An arginine stood out from one helix of this site, a positive charge beside a stretch of leucines, alanine and glycine. The target was a globin from Cyanobacteriota, and the binder a helical minibinder of 70 residues.

Target sequence: MSLNTELLETSFALLRDHKTEFTQHFYHHLFADYPQVKPLFKETQMDKQAAKLFASLVLVVDNLKKTDTLTHALQGLGTRHVKYGVLPEHYPMVGRTLLKAMAIALDEQWTTEFSEAWAEAYATITEIMLDGLEYPAVILDPESALANSPS

Starting binder: QEKTPKEIMKEIWDNADKKINGEMSLEELKKKVKAIKDPEVKESIRLDFKLDPYLTEKMSKEELEELFKN

Predicted starting complex, target first:
């Protein structure tokens, strides 16, 4: 795993000041753009959903330098996501929405460098979570989710 | 017989599911976690559990912390 930890940590530190805006935009756009993912979210209280999302991002960012530990955890989690009903095409939908919500929340502070760092991080995390599965590379790329979205 | 990290992680997750369903106590689950010798495997399980949407819904933050106390 070769991620730009400095950019990820810096951008995430900024995101902490915009946590509520970020999480609200994330779920709003996720369900508006990709209603097919709604059944995967059993929690009906949006504040609890938002807290889980942000806590998960904290854990990922806090463990970026523990490559083996993070990789093993993500591999286990990825296998179980299949049992939870997550399909490979759901990952790009979530990834695209994550980047959109960060860009909205950080506004003028959002840079091309932050965007590239998070796109690479999300693609890497997705690849680890889907490890050992034979998916076309196009499904793992956030740009591919864009091509498959209804306009 | 030496178990792989993947096998250990799967076993502990399955036991956590048993605890959630009332088939195992928290104390019994803690014993199984404490028996893990490799600290990297133990930390991987801790992180995995905190990221897992099912476990974090069904187990409190306090219960999850207690599992990984020495």
């Amino acid at each position: 795993m070769s991620l730009n930890t400095e950019l990820l940590e810096t951008s995430f530190a900024l995101l902490r000041d915009h946590k509520t805006e970020f999480t609200q935009h994330f779920y709003h756009h996720l369900f508006a753009d990709y209603p097919q993912v709604k059944p995967l979210f059993k929690e009906t209280q949006m504040d609890k959903q938002a807290a889980k999302l942000f806590a998960s991002l904290v854990l990922v960012v806090d463990n970026l330098k523990k490559t083996d530990t993070l990789t093993h955890a993500l591999q286990g989690l990825g296998t179980r996501h299949v049992k939870y009903g997550v399909l490979p095409e759901h990952y790009p939908m979530v990834g695209r929405t994550l980047l959109k919500a960060m860009a909205i929340a950080l506004d003028e502070q959002w840079t091309t460098e932050f965007s590239e760092a998070w796109a690479e991080a999300y693609a890497t995390i997705t690849e680890i979570m889907l490890d050992g599965l034979e998916y076309p590379a196009v499904i793992l790329d956030p740009e591919s989710a864009l091509a498959n979205s209804p306009s | 017989q030496e178990k792989t990290p993947k096998e250990i992680m799967k076993e502990i997750w399955d036991n956590a599911d048993k605890k959630i369903n009332g088939e195992m106590s928290l104390e019994e689950l803690k014993k199984k976690v404490k028996a893990i010798k490799d600290p990297e495997v133990k930390e991987s399980i801790r992180l995995d559990f905190k990221l897992d949407p099912y476990l974090t819904e069904k187990m409190s933050k306090e219960e999850l912390e207690e599992l990984f106390k020495n």

The arginine was the target's R80. In the starting model, binder helix 3 lay across target L59, T69, A73 and L77, the following loop and helix 4 reached target Y84, and helix 1 met target H72 and R80. Every structure and every effect on binding described here was computed by a predictive model, and none was measured.

## Tyrosine in helix 1

M9Y was predicted to destabilize the complex. The binder's methionine had rested against target H72, but the tyrosine variant could not be placed reliably. A rigid ring may have fitted less easily than a flexible chain, and the starting design remained the baseline.

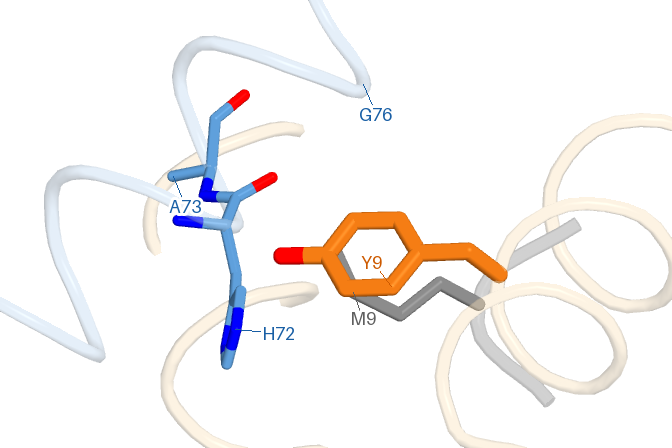
Binder M9Y near target H72, A73 and G76, with the old side chain gray, the new one orange and target residues blue. These views use one predicted model apiece and draw its polar contacts as dashes; some don't hold up in repeat predictions, and the text doesn't count them.

## Positions 48 and 61

D48E+K61D gave a predicted gain and became the baseline. Binder D48 had touched target A73 and formed a salt bridge with R80. The longer glutamate gave up that bridge but extended to G76 and L77, while binder W13 picked up target G76 and T79. Position 61 had no lasting contact in either form. Broader packing may have helped, though the replacements were not separated.

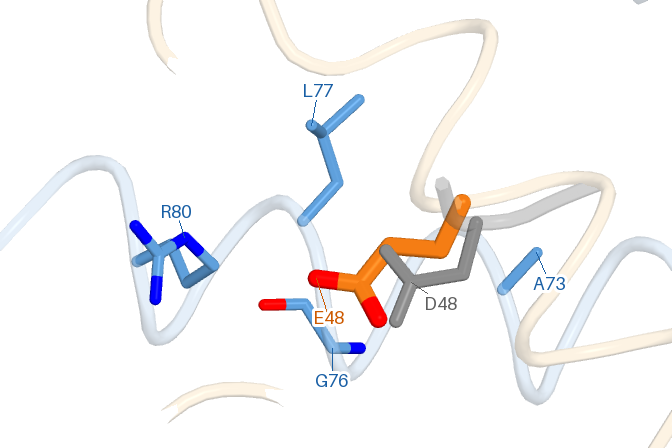
Binder D48E beside target A73, G76, L77 and R80.

## Positions 48 and 57

Predicted affinity was higher with E48S+E57Q, which became the next baseline. Serine at 48 kept only target A73, and position 57 merely grazed the target before and after. Binder S44 gained target H72, and binder T56 made a backbone hydrogen bond with target K52. A small, neutral residue plausibly let helix 3 settle against the surface, but Q57 may also have contributed.

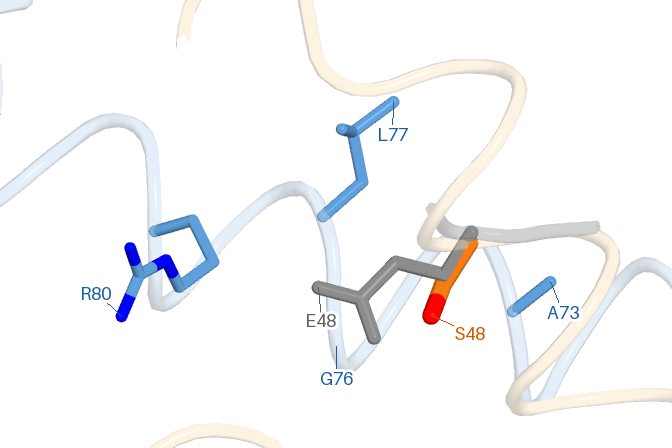
Binder E48S beside target A73, G76, L77 and R80.

## Positions 40 and 47

E40W+L47N was computed to be strongly unfavorable. Binder E40 had hydrogen-bonded to target T69 and H72, and binder L47 had nestled among target L59, N63, L70 and A73. The variant had no dependable binding mode. Losing either the carboxylate or the hydrophobic anchor could have accounted for that.

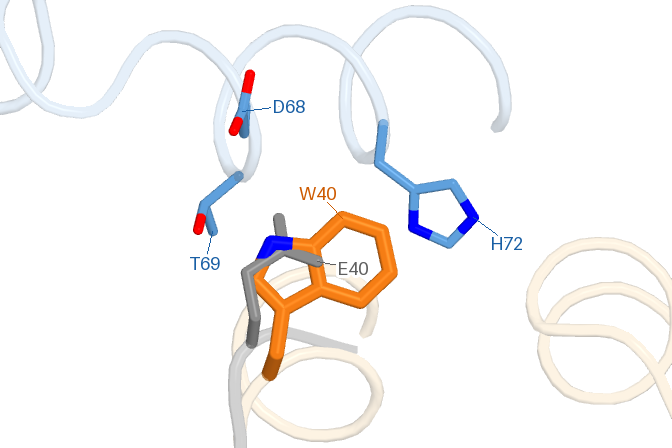
Binder E40W near target D68, T69 and H72.

## Positions 48 and 51

S48V+L51N brought a large predicted loss. Valine at 48 spread from target A73 to G76 and L77, but asparagine at 51 retained only target L59, whereas leucine had also reached S56 and L77. Binder E40 lost its bond to target H72 and sat near the like-charged D68. A polar amide was probably a poor match for the leucine patch, although valine could have shared the blame.

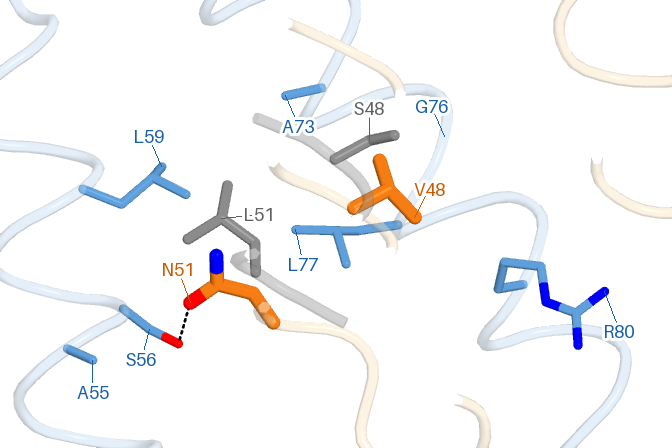
Binder S48V+L51N among target S56, L59, A73, G76 and L77.

## Positions 40 and 48

With E40T+S48Y, predicted affinity was much lower. Threonine at 40 still touched target D68 but made none of the glutamate's hydrogen bonds. Tyrosine at 48 covered target A73, G76 and L77 and hydrogen-bonded to R80, while binder L51 came off L77. The ring may have displaced useful packing, and its new contacts did not rescue the pair.

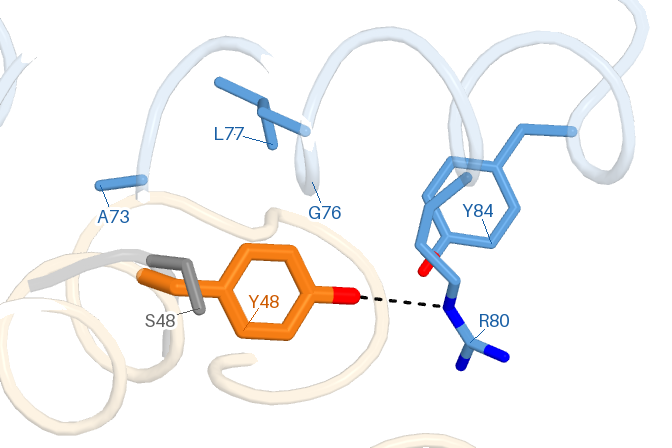
Binder S48Y beside target A73, G76, L77, R80 and Y84.

## Position 9 in the newer baseline

M9Y was computed to be unfavorable in this background too. Tyrosine lay against target G76, as methionine now did. Binder S48 gained hydrogen bonds to the target backbone and binder E40 left target D68, but these changes did not explain the result. Both tests suggested that methionine suited the position better.

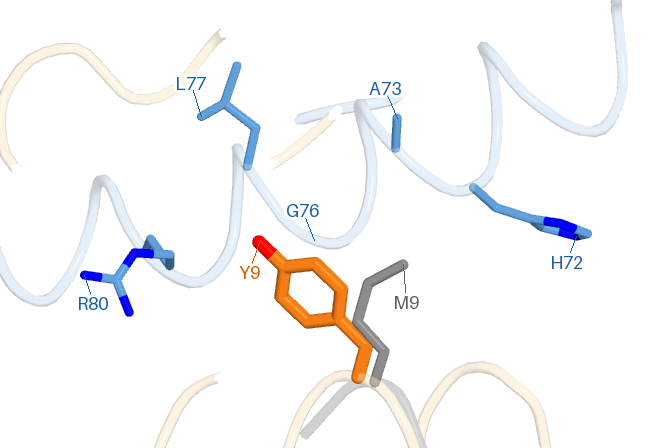
Binder M9Y near target H72, G76 and R80.

## Positions 9 and 52

M9T+D52M was predicted to destabilize the complex substantially. The shorter threonine hardly reached target G76. Methionine at 52 touched target L77, R80, H81 and Y84, but could not reproduce the aspartate's hydrogen bond to Y84, and binder L51 lost target L77. Nonpolar contact was perhaps a poor substitute for the carboxylate, though T9 confounded the comparison.

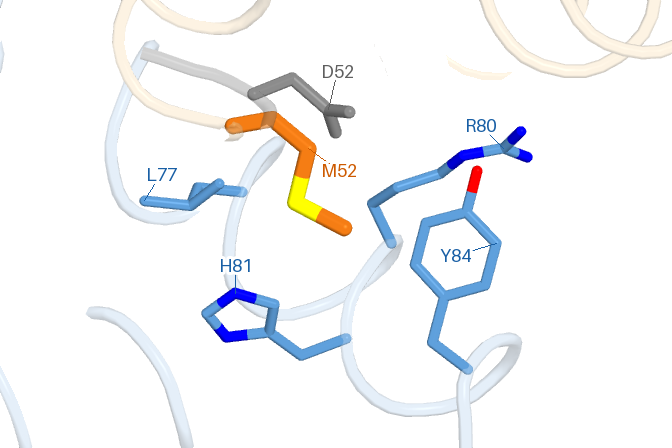
Binder D52M among target L77, R80, H81 and Y84.

## The ring at position 54

Y54F left predicted affinity essentially unchanged and was not carried forward. Phenylalanine stayed against target Y84 and added target L40 and F41, while contacts elsewhere were both gained and lost. The tyrosine had made no hydrogen bond to the target, so its hydroxyl appeared dispensable.

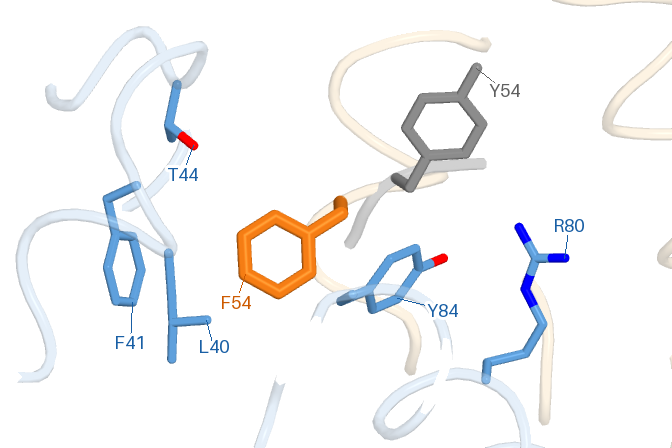
Binder Y54F near target L40, F41 and Y84.

## Positions 40 and 44

A large predicted loss followed E40F+S44N. Phenylalanine at 40 leaned on target D68 and H72 without the glutamate's hydrogen bonds, and asparagine at 44 kept target H72 but lost T69. Binder E43 also left T69. The likely cost was the disrupted polar contact around that threonine, which a new salt bridge from binder D61 to target K52 did not offset.

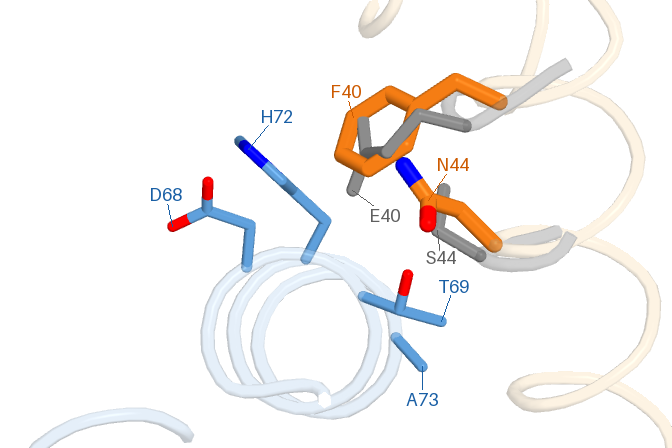
Binder E40F+S44N beside target D68, T69, H72 and A73.

## Positions 44 and 51

S44I+L51N was computed to be highly unfavorable. Binder S44 had sat against target T69 and H72, and binder L51 against target S56, L59 and L77; the variant could not be positioned with confidence. This second loss involving N51 pointed toward a need for hydrophobicity there, although the branched isoleucine might also have crowded its neighbors.

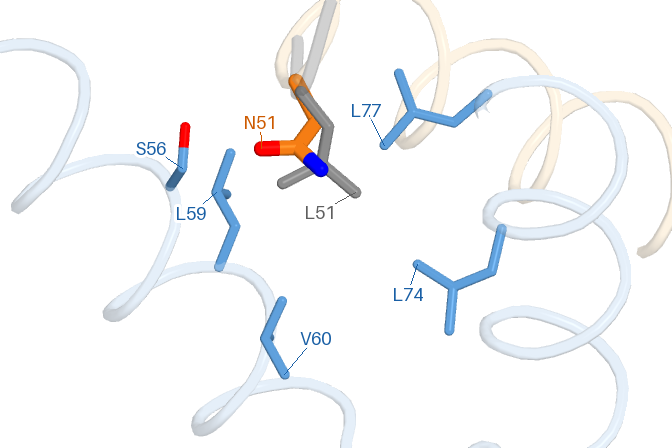
Binder L51N near target S56, L59 and L77, with the variant laid onto the earlier design's pose.

## Positions 9 and 48

Predicted affinity fell sharply with M9T+S48D. Threonine at 9 lost steady contact with the target. Aspartate at 48 touched target A73 and G76 and hydrogen-bonded to the L77 backbone, but did not recover its original bridge to R80. Binder E40 also lost its bonds to target T69. A charge pressed against this largely nonpolar surface may have been costly, as may the shortened residue 9.

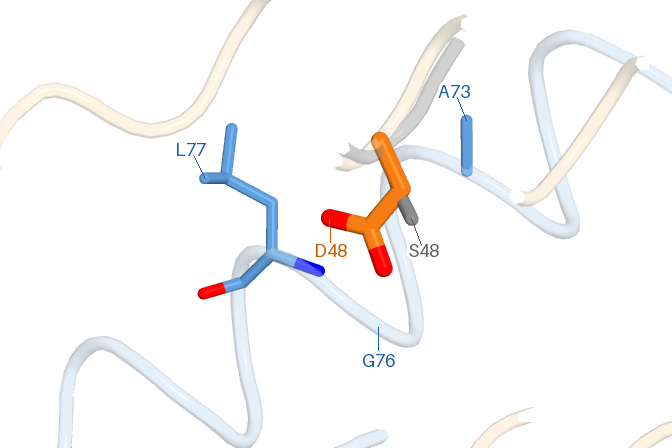
Binder S48D beside target A73, G76 and L77.

## The ring at position 13

W13Y was predicted to stabilize the complex and became the baseline. Tyrosine lay against target R80, as tryptophan had, a common pairing of aromatic ring and arginine. Binder S48 gained hydrogen bonds to the backbone of target A73 and L77, and binder P53 gained target Y84. The smaller ring may have allowed better seating, but the same S48 bonds had appeared with M9Y, so they alone could not explain the gain.

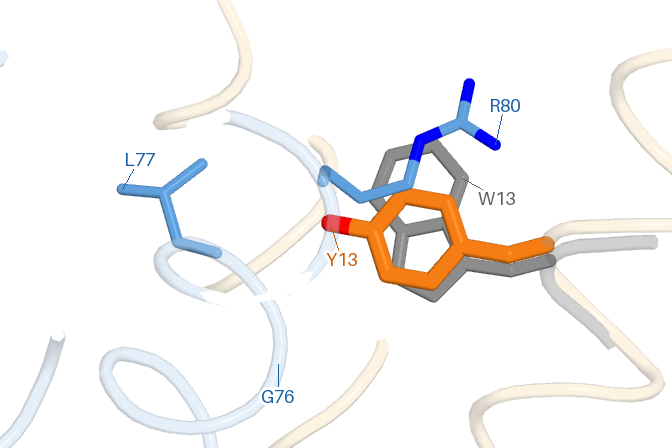
Binder W13Y near target G76, L77 and R80.

## Positions 52 and 54

D52K+Y54R produced a large predicted loss. In the baseline, binder D52 formed a salt bridge with target R80 and a hydrogen bond with Y84, and binder Y54 rested on that same tyrosine. No reliable arrangement emerged for the variant. Added positive charge near R80 was presumably repulsive, and the aromatic contact was removed as well.

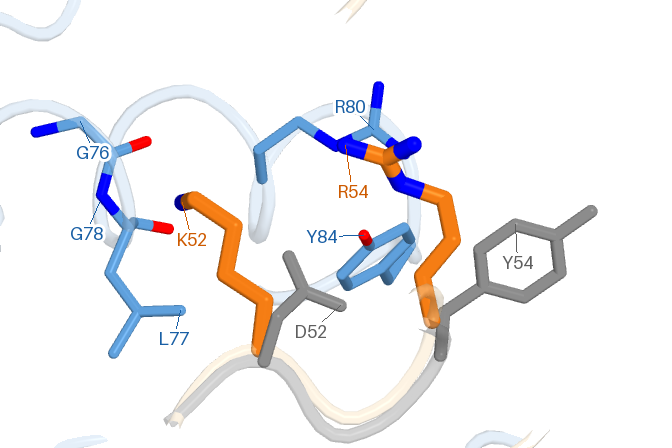
Binder D52K+Y54R near target L77, R80 and Y84, with the variant laid onto the earlier design's pose.

## Positions 48 and 53

S48M+P53N was predicted to destabilize the complex markedly. Methionine at 48 stretched from target A73 to R80 but lacked serine's hydrogen bonds. Asparagine at 53 only brushed target K52, abandoning proline's contacts with H81 and Y84. The binder shifted, separating its Y13 from target R80 and its Y54 from target Y84. Either extra bulk or the loss of proline's rigidity could have moved it.

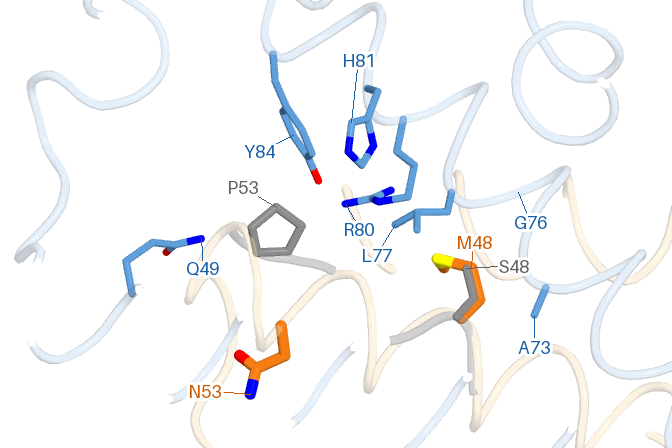
Binder S48M+P53N near target A73, L77, R80, H81 and Y84.

## Position 52 alone

With D52A, predicted affinity was far lower. Alanine scarcely reached target L77 and could form neither the salt bridge to R80 nor the hydrogen bond to Y84. Neighboring binder P53 also lost target H81 and Y84. This single replacement isolated the aspartate's importance and suggested that it held the adjoining turn against the target.

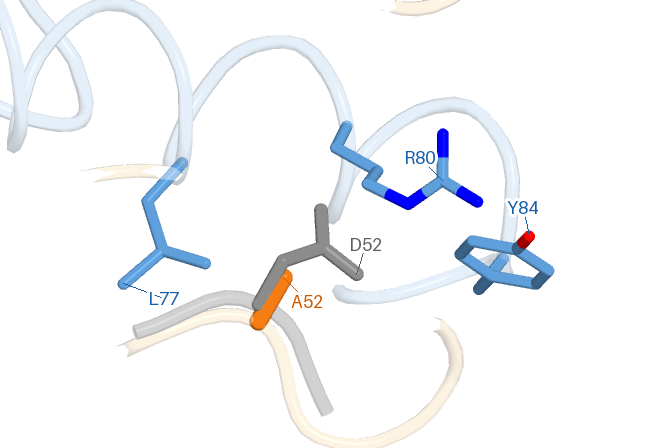
Binder D52A beside target L77, R80 and Y84.

## The resulting design

The best design was the W13Y variant, which differed from the start by W13Y+D48S+E57Q+K61D. Its predicted affinity was much higher, and its interface was modelled with confidence.

Final binder: QEKTPKEIMKEIYDNADKKINGEMSLEELKKKVKAIKDPEVKESIRLSFKLDPYLTQKMSDEELEELFKN

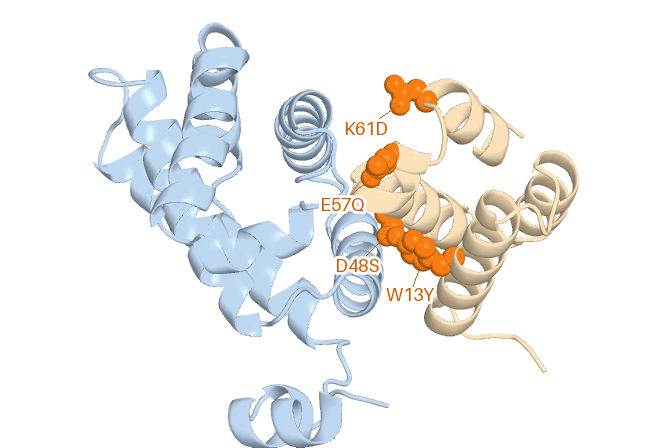
The whole final complex, with the target pale blue, the binder pale orange and side chains that differ from the start as orange spheres.

## What the target wanted

The predictions favored a hydrophobic center with polar contacts at either end. At one end, binder D52 supplied a carboxylate to target R80 and Y84, the best-isolated requirement. Beside it, binder P53 met target H81 and Y84, and position 54 accepted tyrosine or phenylalanine. In helix 1, tyrosine was preferred to tryptophan at 13 and methionine to tyrosine at 9. Binder D17 also bridged to target R80 and K83, but was never varied.

The evidence for helix 3 came from paired replacements and was less certain. It favored leucines at binder 47 and 51 over the patch around target L59, glutamate at 40 for target T69 and H72, and small serines at 44 and 48, the latter close enough to bond to the target backbone. The predictions argued against removing the carboxylate at 40 or 52, putting polar amides in place of the central leucines, crowding position 48 with a bulky hydrophobic side chain, or bringing positive charge toward target R80.